# Fitting a minibinder to a MafI immunity protein

Our target was a MafI family immunity protein from Pseudomonadota: MENEIQRTIISLIQRFRGRLADELLDDYQSTAEHGEWGVAFENLCEQLFEFDVFPSEQEFQNICELGESMKIDPQKWCFLAPPKS

We started from this 78-residue minibinder: MKLSEEQKKRIGEIVNSNPEEKLSDSKLERFLASIDYVVENPEIRTKELLLVLLRVFGKNGSEEAIEQIEQIIEVIKQ

This is the structural model for those sequences.
């Protein structure tokens, strides 16, 4: 359970390689590896918005499911929703 | 429940009513997508999440933002 959350956060971070600076993503990966999963998740979401990197529909769904599994308030990711067709 | 195109148009007019704080077309599209996501959540948190969206998209907390929230909620109910 906890290992699955950590693996999922790290996998999510890696999907944004090439779209966010490696220094940021390395920091979030290290944060997650040290057990601060919520901090890594929230930081990733803030920087995605700050740098105008918006997830695909599938990536946003992954973000929602991960935040919900950690019982984080949707205010931490709601601003990343992509347009739906 | 999804917003209609008319509701989206009205919400855009509300949020962009101040010419000094207009969202670009790209940011408006994303703001409306975020509103769509928020209205699919439990109704009791809609005002809180709308305030977050207004702050994140550059509408710093003010009496104007509060009035926009109430206007947007009224559009969503129609």
């Amino acid at each position: 359970m906890e290992n699955e959350i950590q693996r999922t956060i790290i996998s999510l971070i890696q999907r944004f390689r090439g779209r966010l600076a490696d220094e940021l993503l390395d920091d979030y990966q290290s944060t997650a590896e040290h057990g601060e999963w919520g901090v890594a998740f929230e930081n990733l979401c803030e920087q995605l918005f700050e740098f105008d990197v918006f997830p695909s529909e599938q990536e946003f769904q992954n973000i929602c499911e991960l935040g919900e599994s950690m019982k984080i308030d949707p205010q931490k990711w709601c601003f990343l929703a992509p347009p739906k067709s | 429940m999804k917003l209609s195109e008319e509701q989206k148009k009205r919400i855009g007019e509300i949020v962009n009513s101040n010419p000094e704080e207009k969202l670009s077309d790209s940011k408006l599209e994303r703001f409306l997508a975020s509103i769509d996501y928020v209205v699919e959540n439990p109704e009791i948190r809609t005002k809180e999440l709308l305030l977050v969206l207004l702050r994140v998209f550059g509408k710093n907390g003010s009496e104007e933002a509060i009035e926009q929230i109430e206007q947007i909620i009224e559009v969503i109910k129609q």

Let's begin with the site. The target offered a largely hydrophobic surface built from Phe49, Phe54, Phe60, Cys64 and the stretch from Pro74 to Pro83, with charged residues such as Glu46, Asp52, Asp73 and Lys84 alongside. The binder met it mainly with its second and third helices.

Keep in mind that every structure here was computed, and every verdict on binding is a prediction from a modelled interface, not a measurement. Each round mutated the best binder so far, which we'll call the parent, and was compared with it.

## 1. V38N

We began with V38N in helix 2, and the modelled interface deteriorated. Val38 had only grazed the target's Cys78, yet with asparagine the binder could not be placed reliably. So slight a contact hardly explains the loss; perhaps asparagine, a poor helix former, unsettled the binder itself.

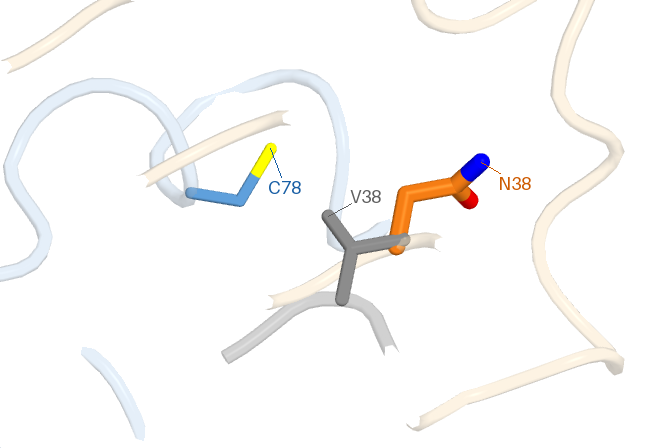
V38N beside target Cys78, with the old side chain in gray, the new one in orange and the target in blue. Each close-up shows one of several predicted models, with close polar atoms joined by dashes; some don't hold up in repeat predictions, and the text doesn't count them.

## 2. V56K

The calculation strongly favored V56K, in helix 3. Valine had rested against the target's Phe49 and Phe79. Lysine kept both contacts and added a salt bridge to target Glu46. Its long hydrocarbon stem probably let it cover the rings while delivering a charge to the acid beyond them. This design became the parent.

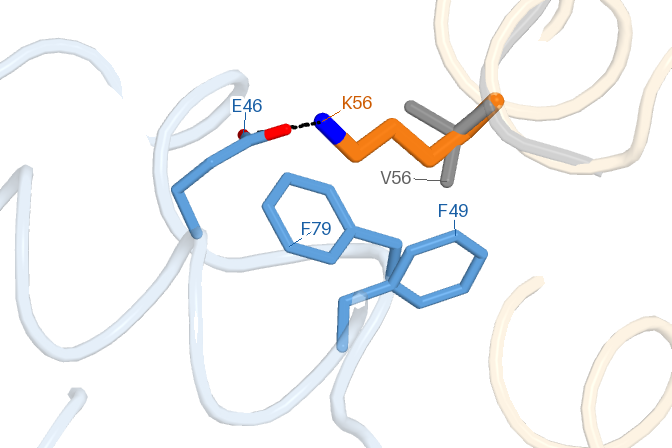
V56K with target Glu46, Phe49 and Phe79.

## 3. Y37K and F57A

Together, Y37K and F57A were predicted to be very harmful. In helix 2, Tyr37 had lain against the target's Phe60, Cys64, Trp77, Cys78 and Ala81, hydrogen bonding to Trp77. In helix 3, Phe57 had touched target Phe49. The mutant gave no trustworthy arrangement of the complex. Lost hydrophobic packing is a likely cause, though we can't divide the blame.

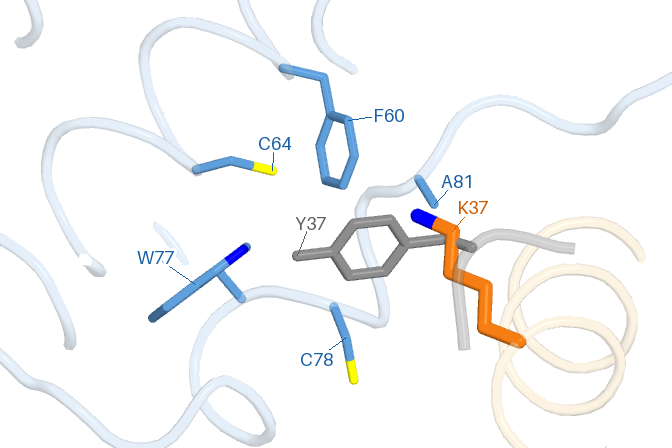
Y37K with target Phe60, Cys64, Trp77, Cys78 and Ala81.

## 4. R30N and I44F

With R30N in helix 2 and I44F in the following loop, the modelled interface improved. Asn30 gave up arginine's salt bridge to target Asp52 and its contact with target Phe49, but stayed against target Phe54. Phe44 reached the target's Pro74, where isoleucine had made no lasting contact.

Nearby, the binder's Ala33 and Ser34 gained contacts with target Ala81, and Ser34 also settled against target Phe79. The new contacts may have outweighed the lost bridge, but neither mutation was tested alone. Both were carried forward.

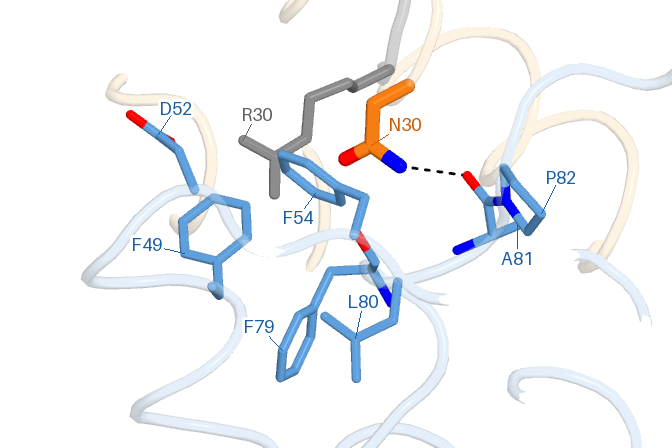
R30N among target residues including Phe49, Asp52, Phe54 and Phe79.

## 5. Y37L

Y37L was disfavored by the calculation. Leucine still touched the target's Phe60 and Cys78, but lost Cys64 and Trp77, hydrogen bond included. Being hydrophobic was apparently not enough here without tyrosine's reach and hydroxyl, and the parent stayed.

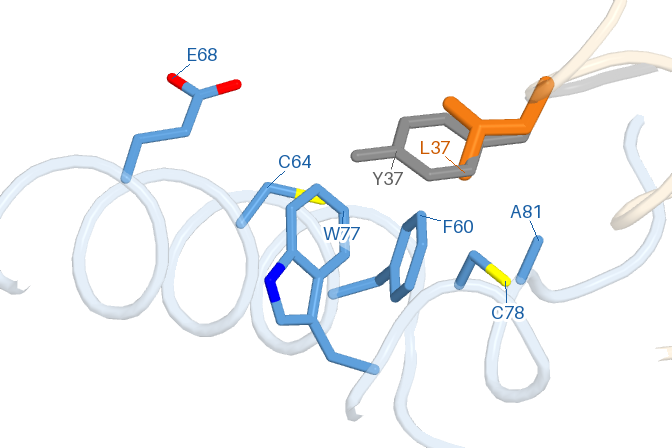
Y37L among target residues including Phe60, Cys64, Trp77 and Cys78.

## 6. E40Q

E40Q, in helix 2, left the modelled interface about as good as before. Glutamate had formed a salt bridge with the target's Lys84, whereas glutamine found no regular partner. Exposed ion pairs compete with water, which may be why this one counted for little. The mutation was not kept.

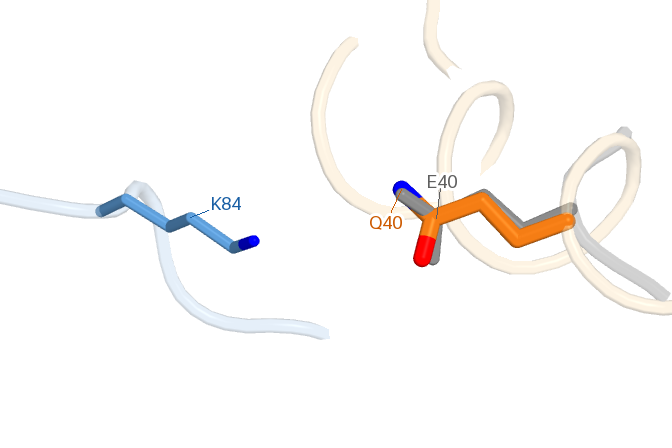
E40Q with target Lys84.

## 7. L49R

In helix 3, L49R was predicted to be harmless, though no better. Leucine's packing against the target's Pro74 and Gln75 gave way to a salt bridge with its Asp73 and a hydrogen bond to its Gln75. Elsewhere some contacts formed and others broke, including that between binder Leu53 and target Cys78. It looked like an even trade, and the parent kept leucine.

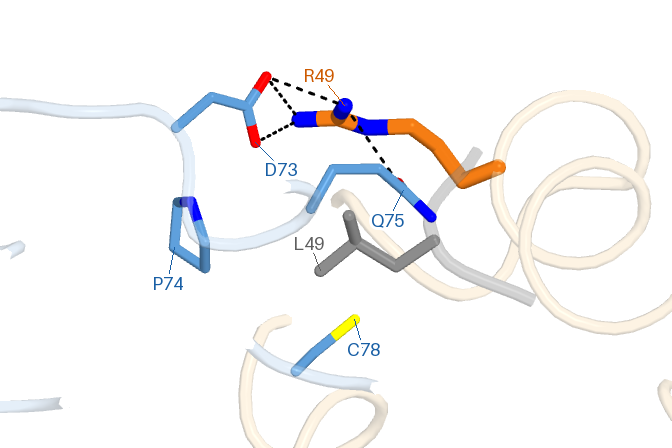
L49R with target Asp73, Pro74, Gln75 and Cys78.

## 8. F57M

Next came F57M, and the modelled interface improved. Methionine lay against the target's Phe49 just as phenylalanine had, so that contact alone doesn't explain the gain. A flexible side chain may have let the binder settle differently: its Asn30 gained a hydrogen bond to the backbone of target Phe79 as its Ser34 lost one, and its Glu29 regained target Pro83. Met57 joined the parent.

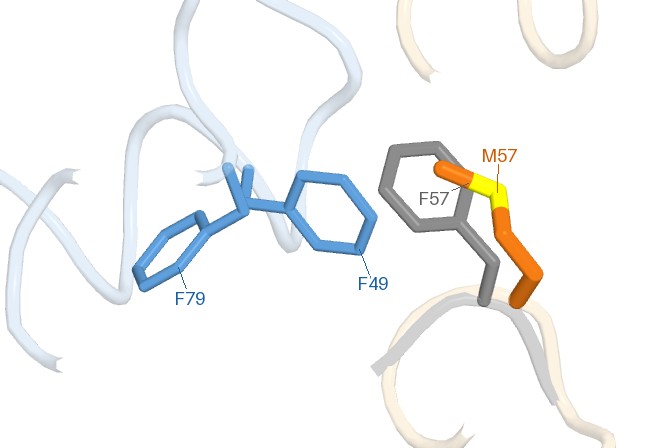
F57M with target Phe49 and Phe79.

## 9. V38N

V38N returned on this newer parent and was strongly disfavored by the calculation. Again valine had merely brushed the target's Cys78, and again the mutant's placement was uncertain. The repeat suggests that Val38 supported the binder's own structure.

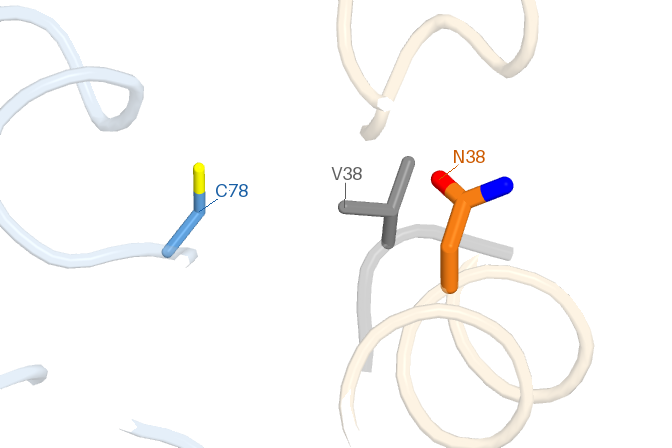
V38N with target Cys78.

## 10. Y37I and L49M

When Y37I was paired with L49M, the modelled interface deteriorated sharply. Of tyrosine's partners on the target, Ile37 retained only Phe60. Met49 kept target Pro74 and Gln75 and added Cys78, while the binder's Ser34 and Leu53 lost contacts. Round 5 makes the missing tyrosine our likelier suspect, although this pair can't prove it.

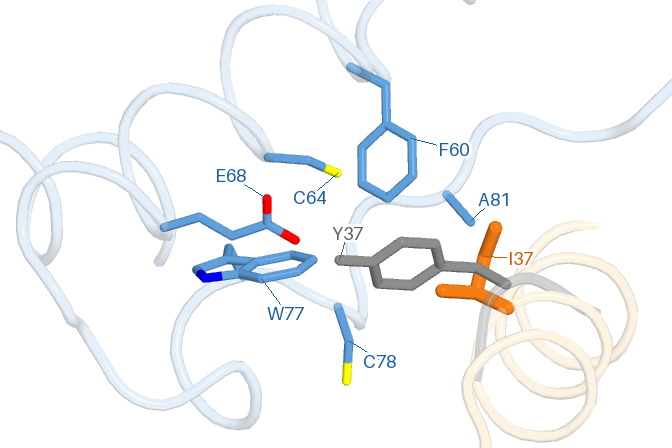
Y37I among target residues including Phe60, Cys64, Trp77 and Cys78.

## 11. E21I and L53I

The combination of E21I and L53I was predicted to be harmful. Position 21, in a loop, held no stable contact with the target before or after, and Ile53 in helix 3 touched target Cys78 and Phe79 as leucine had. The contacts leave this result unexplained. Isoleucine may have suited the helix or the loop less well, and neither mutation was kept.

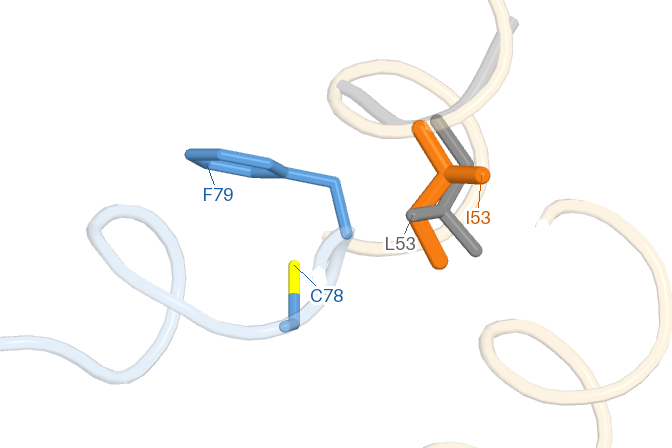
L53I with target Cys78 and Phe79.

## 12. L49Q

The calculation strongly disfavored L49Q. Leucine had covered the target's Pro74 and Gln75; with glutamine, no dependable binding geometry emerged. Remember that arginine was tolerated here, so polarity alone isn't the answer. Glutamine plausibly surrendered leucine's packing without offering arginine's compensating salt bridge.

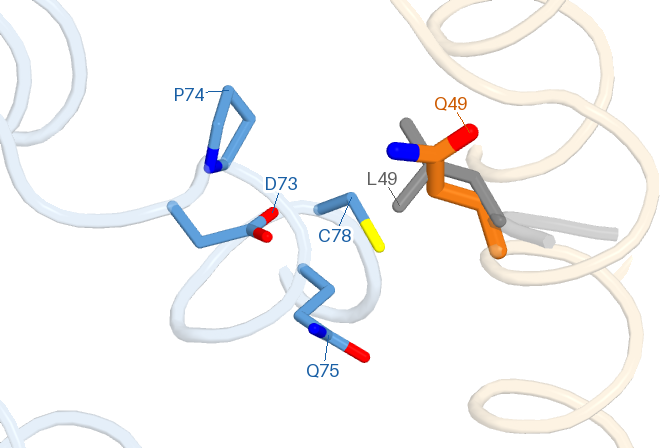
L49Q with target Asp73, Pro74, Gln75 and Cys78.

## 13. S34A and V52S

After S34A in helix 2 and V52S in helix 3, the modelled interface deteriorated. Alanine lacked the hydroxyl with which Ser34 had bonded to the target backbone at Cys78 and Ala81, and binder Asn30 lost its bond to target Phe79. Meanwhile Ser52 scarcely reached target Gln75, where valine had packed. From this round alone, either mutation could have been responsible.

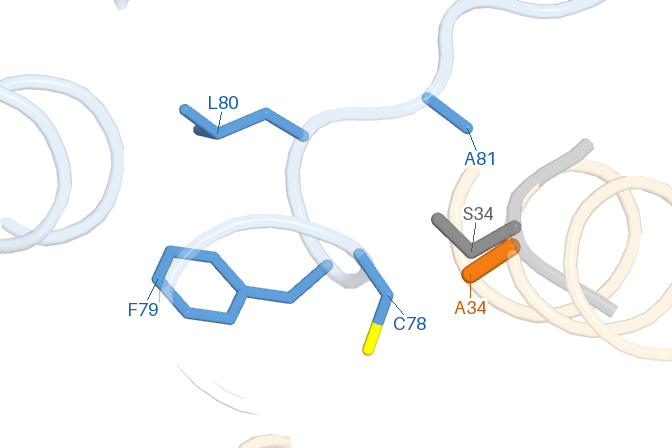
S34A with target Cys78, Phe79, Leu80 and Ala81.

## 14. S34A and E40Q

S34A with E40Q was predicted to be harmless, and the parent stayed. Binder positions 34 and 30 again lost hydrogen bonds to the target backbone, while position 40 had no persistent contact either way. Those bonds therefore seemed dispensable, which points to V52S as the likelier cause of the loss in round 13.

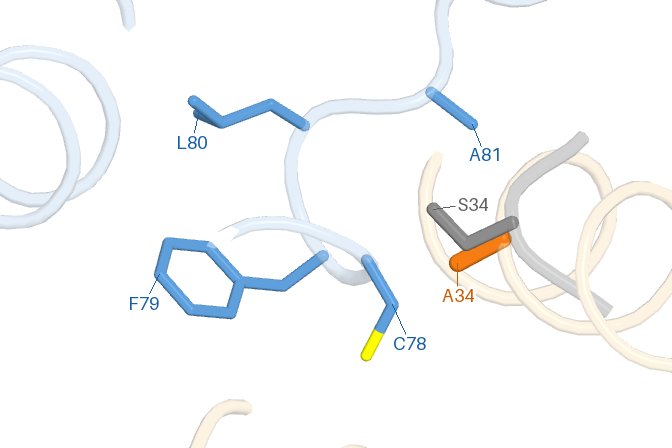
S34A beside the target stretch from Cys78 to Ala81.

## 15. R55M

R55M, in helix 3, made no appreciable difference to the calculation. Neither arginine nor methionine engaged the target, so presumably there was little to win or lose. The parent was retained.

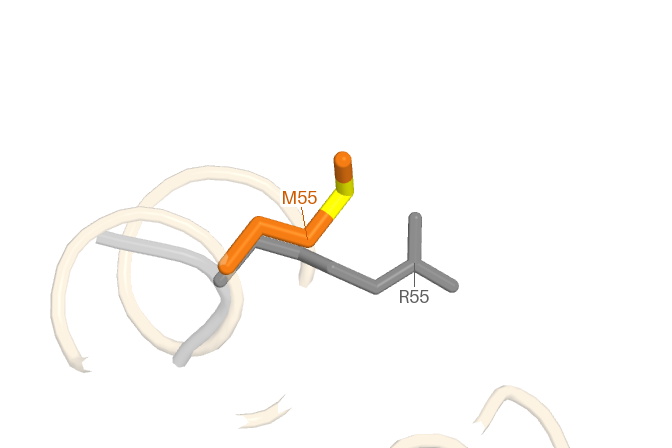
R55M, with no target residue near enough to show.

## 16. K59I

The loop mutation K59I was predicted to be neutral. Neither side chain made a lasting contact with the target, so the added hydrophobic surface apparently had nothing to cover. It was not adopted.

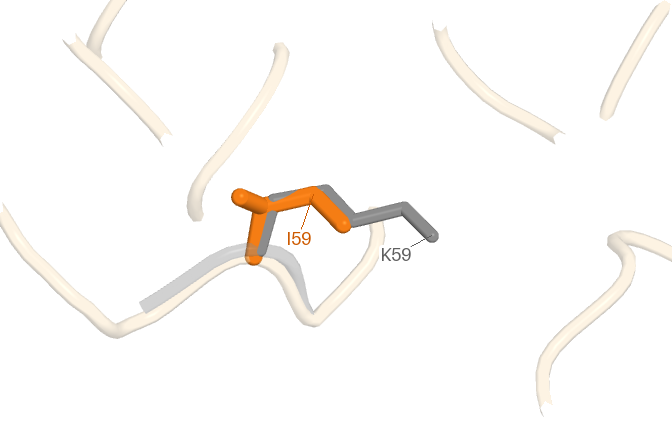
K59I, with no target residue close enough to draw.

## What this target wants

The best design came from round 8. It carried R30N, I44F, V56K and F57M, and its confidently modelled interface was far better than the starting one.

Here is its sequence: MKLSEEQKKRIGEIVNSNPEEKLSDSKLENFLASIDYVVENPEFRTKELLLVLLRKMGKNGSEEAIEQIEQIIEVIKQ

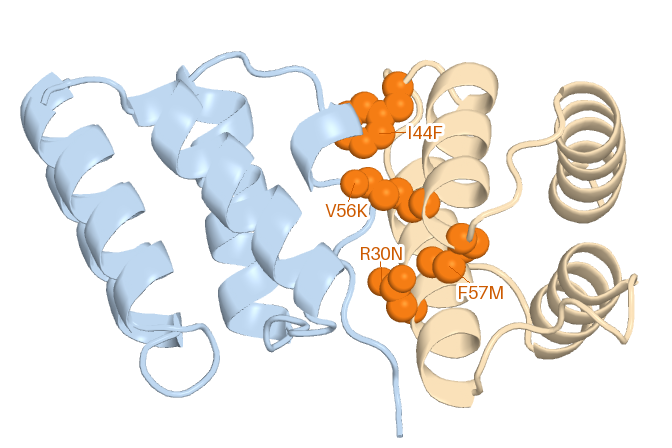
The final complex, with the target in pale blue, the binder in pale orange and the side chains changed from the start as orange spheres.

So what should you take away? On helix 2, the predictions favor tyrosine at position 37, spanning the target's Phe60, Cys64, Trp77 and Cys78, with valine beside it at 38. On helix 3, they favor lysine at 56, which covered target Phe49 and Phe79 while reaching Glu46, and methionine over phenylalanine at 57. They also support hydrophobic side chains at 49, 52 and 53 along the target's Pro74 to Phe79 stretch, although arginine served about as well at 49. Binder Asn30 and Phe44 were favored as a pair.

The predictions argue against replacing binder Tyr37, placing asparagine at 38 or glutamine at 49 and, less certainly, serine at 52 or isoleucine at 53. They were largely indifferent to the Ser34 hydroxyl and the charges at binder positions 40, 55 and 59. Above all, they favor keeping the target's hydrophobic surface covered, and adding charge where it can reach a partner without giving up that packing.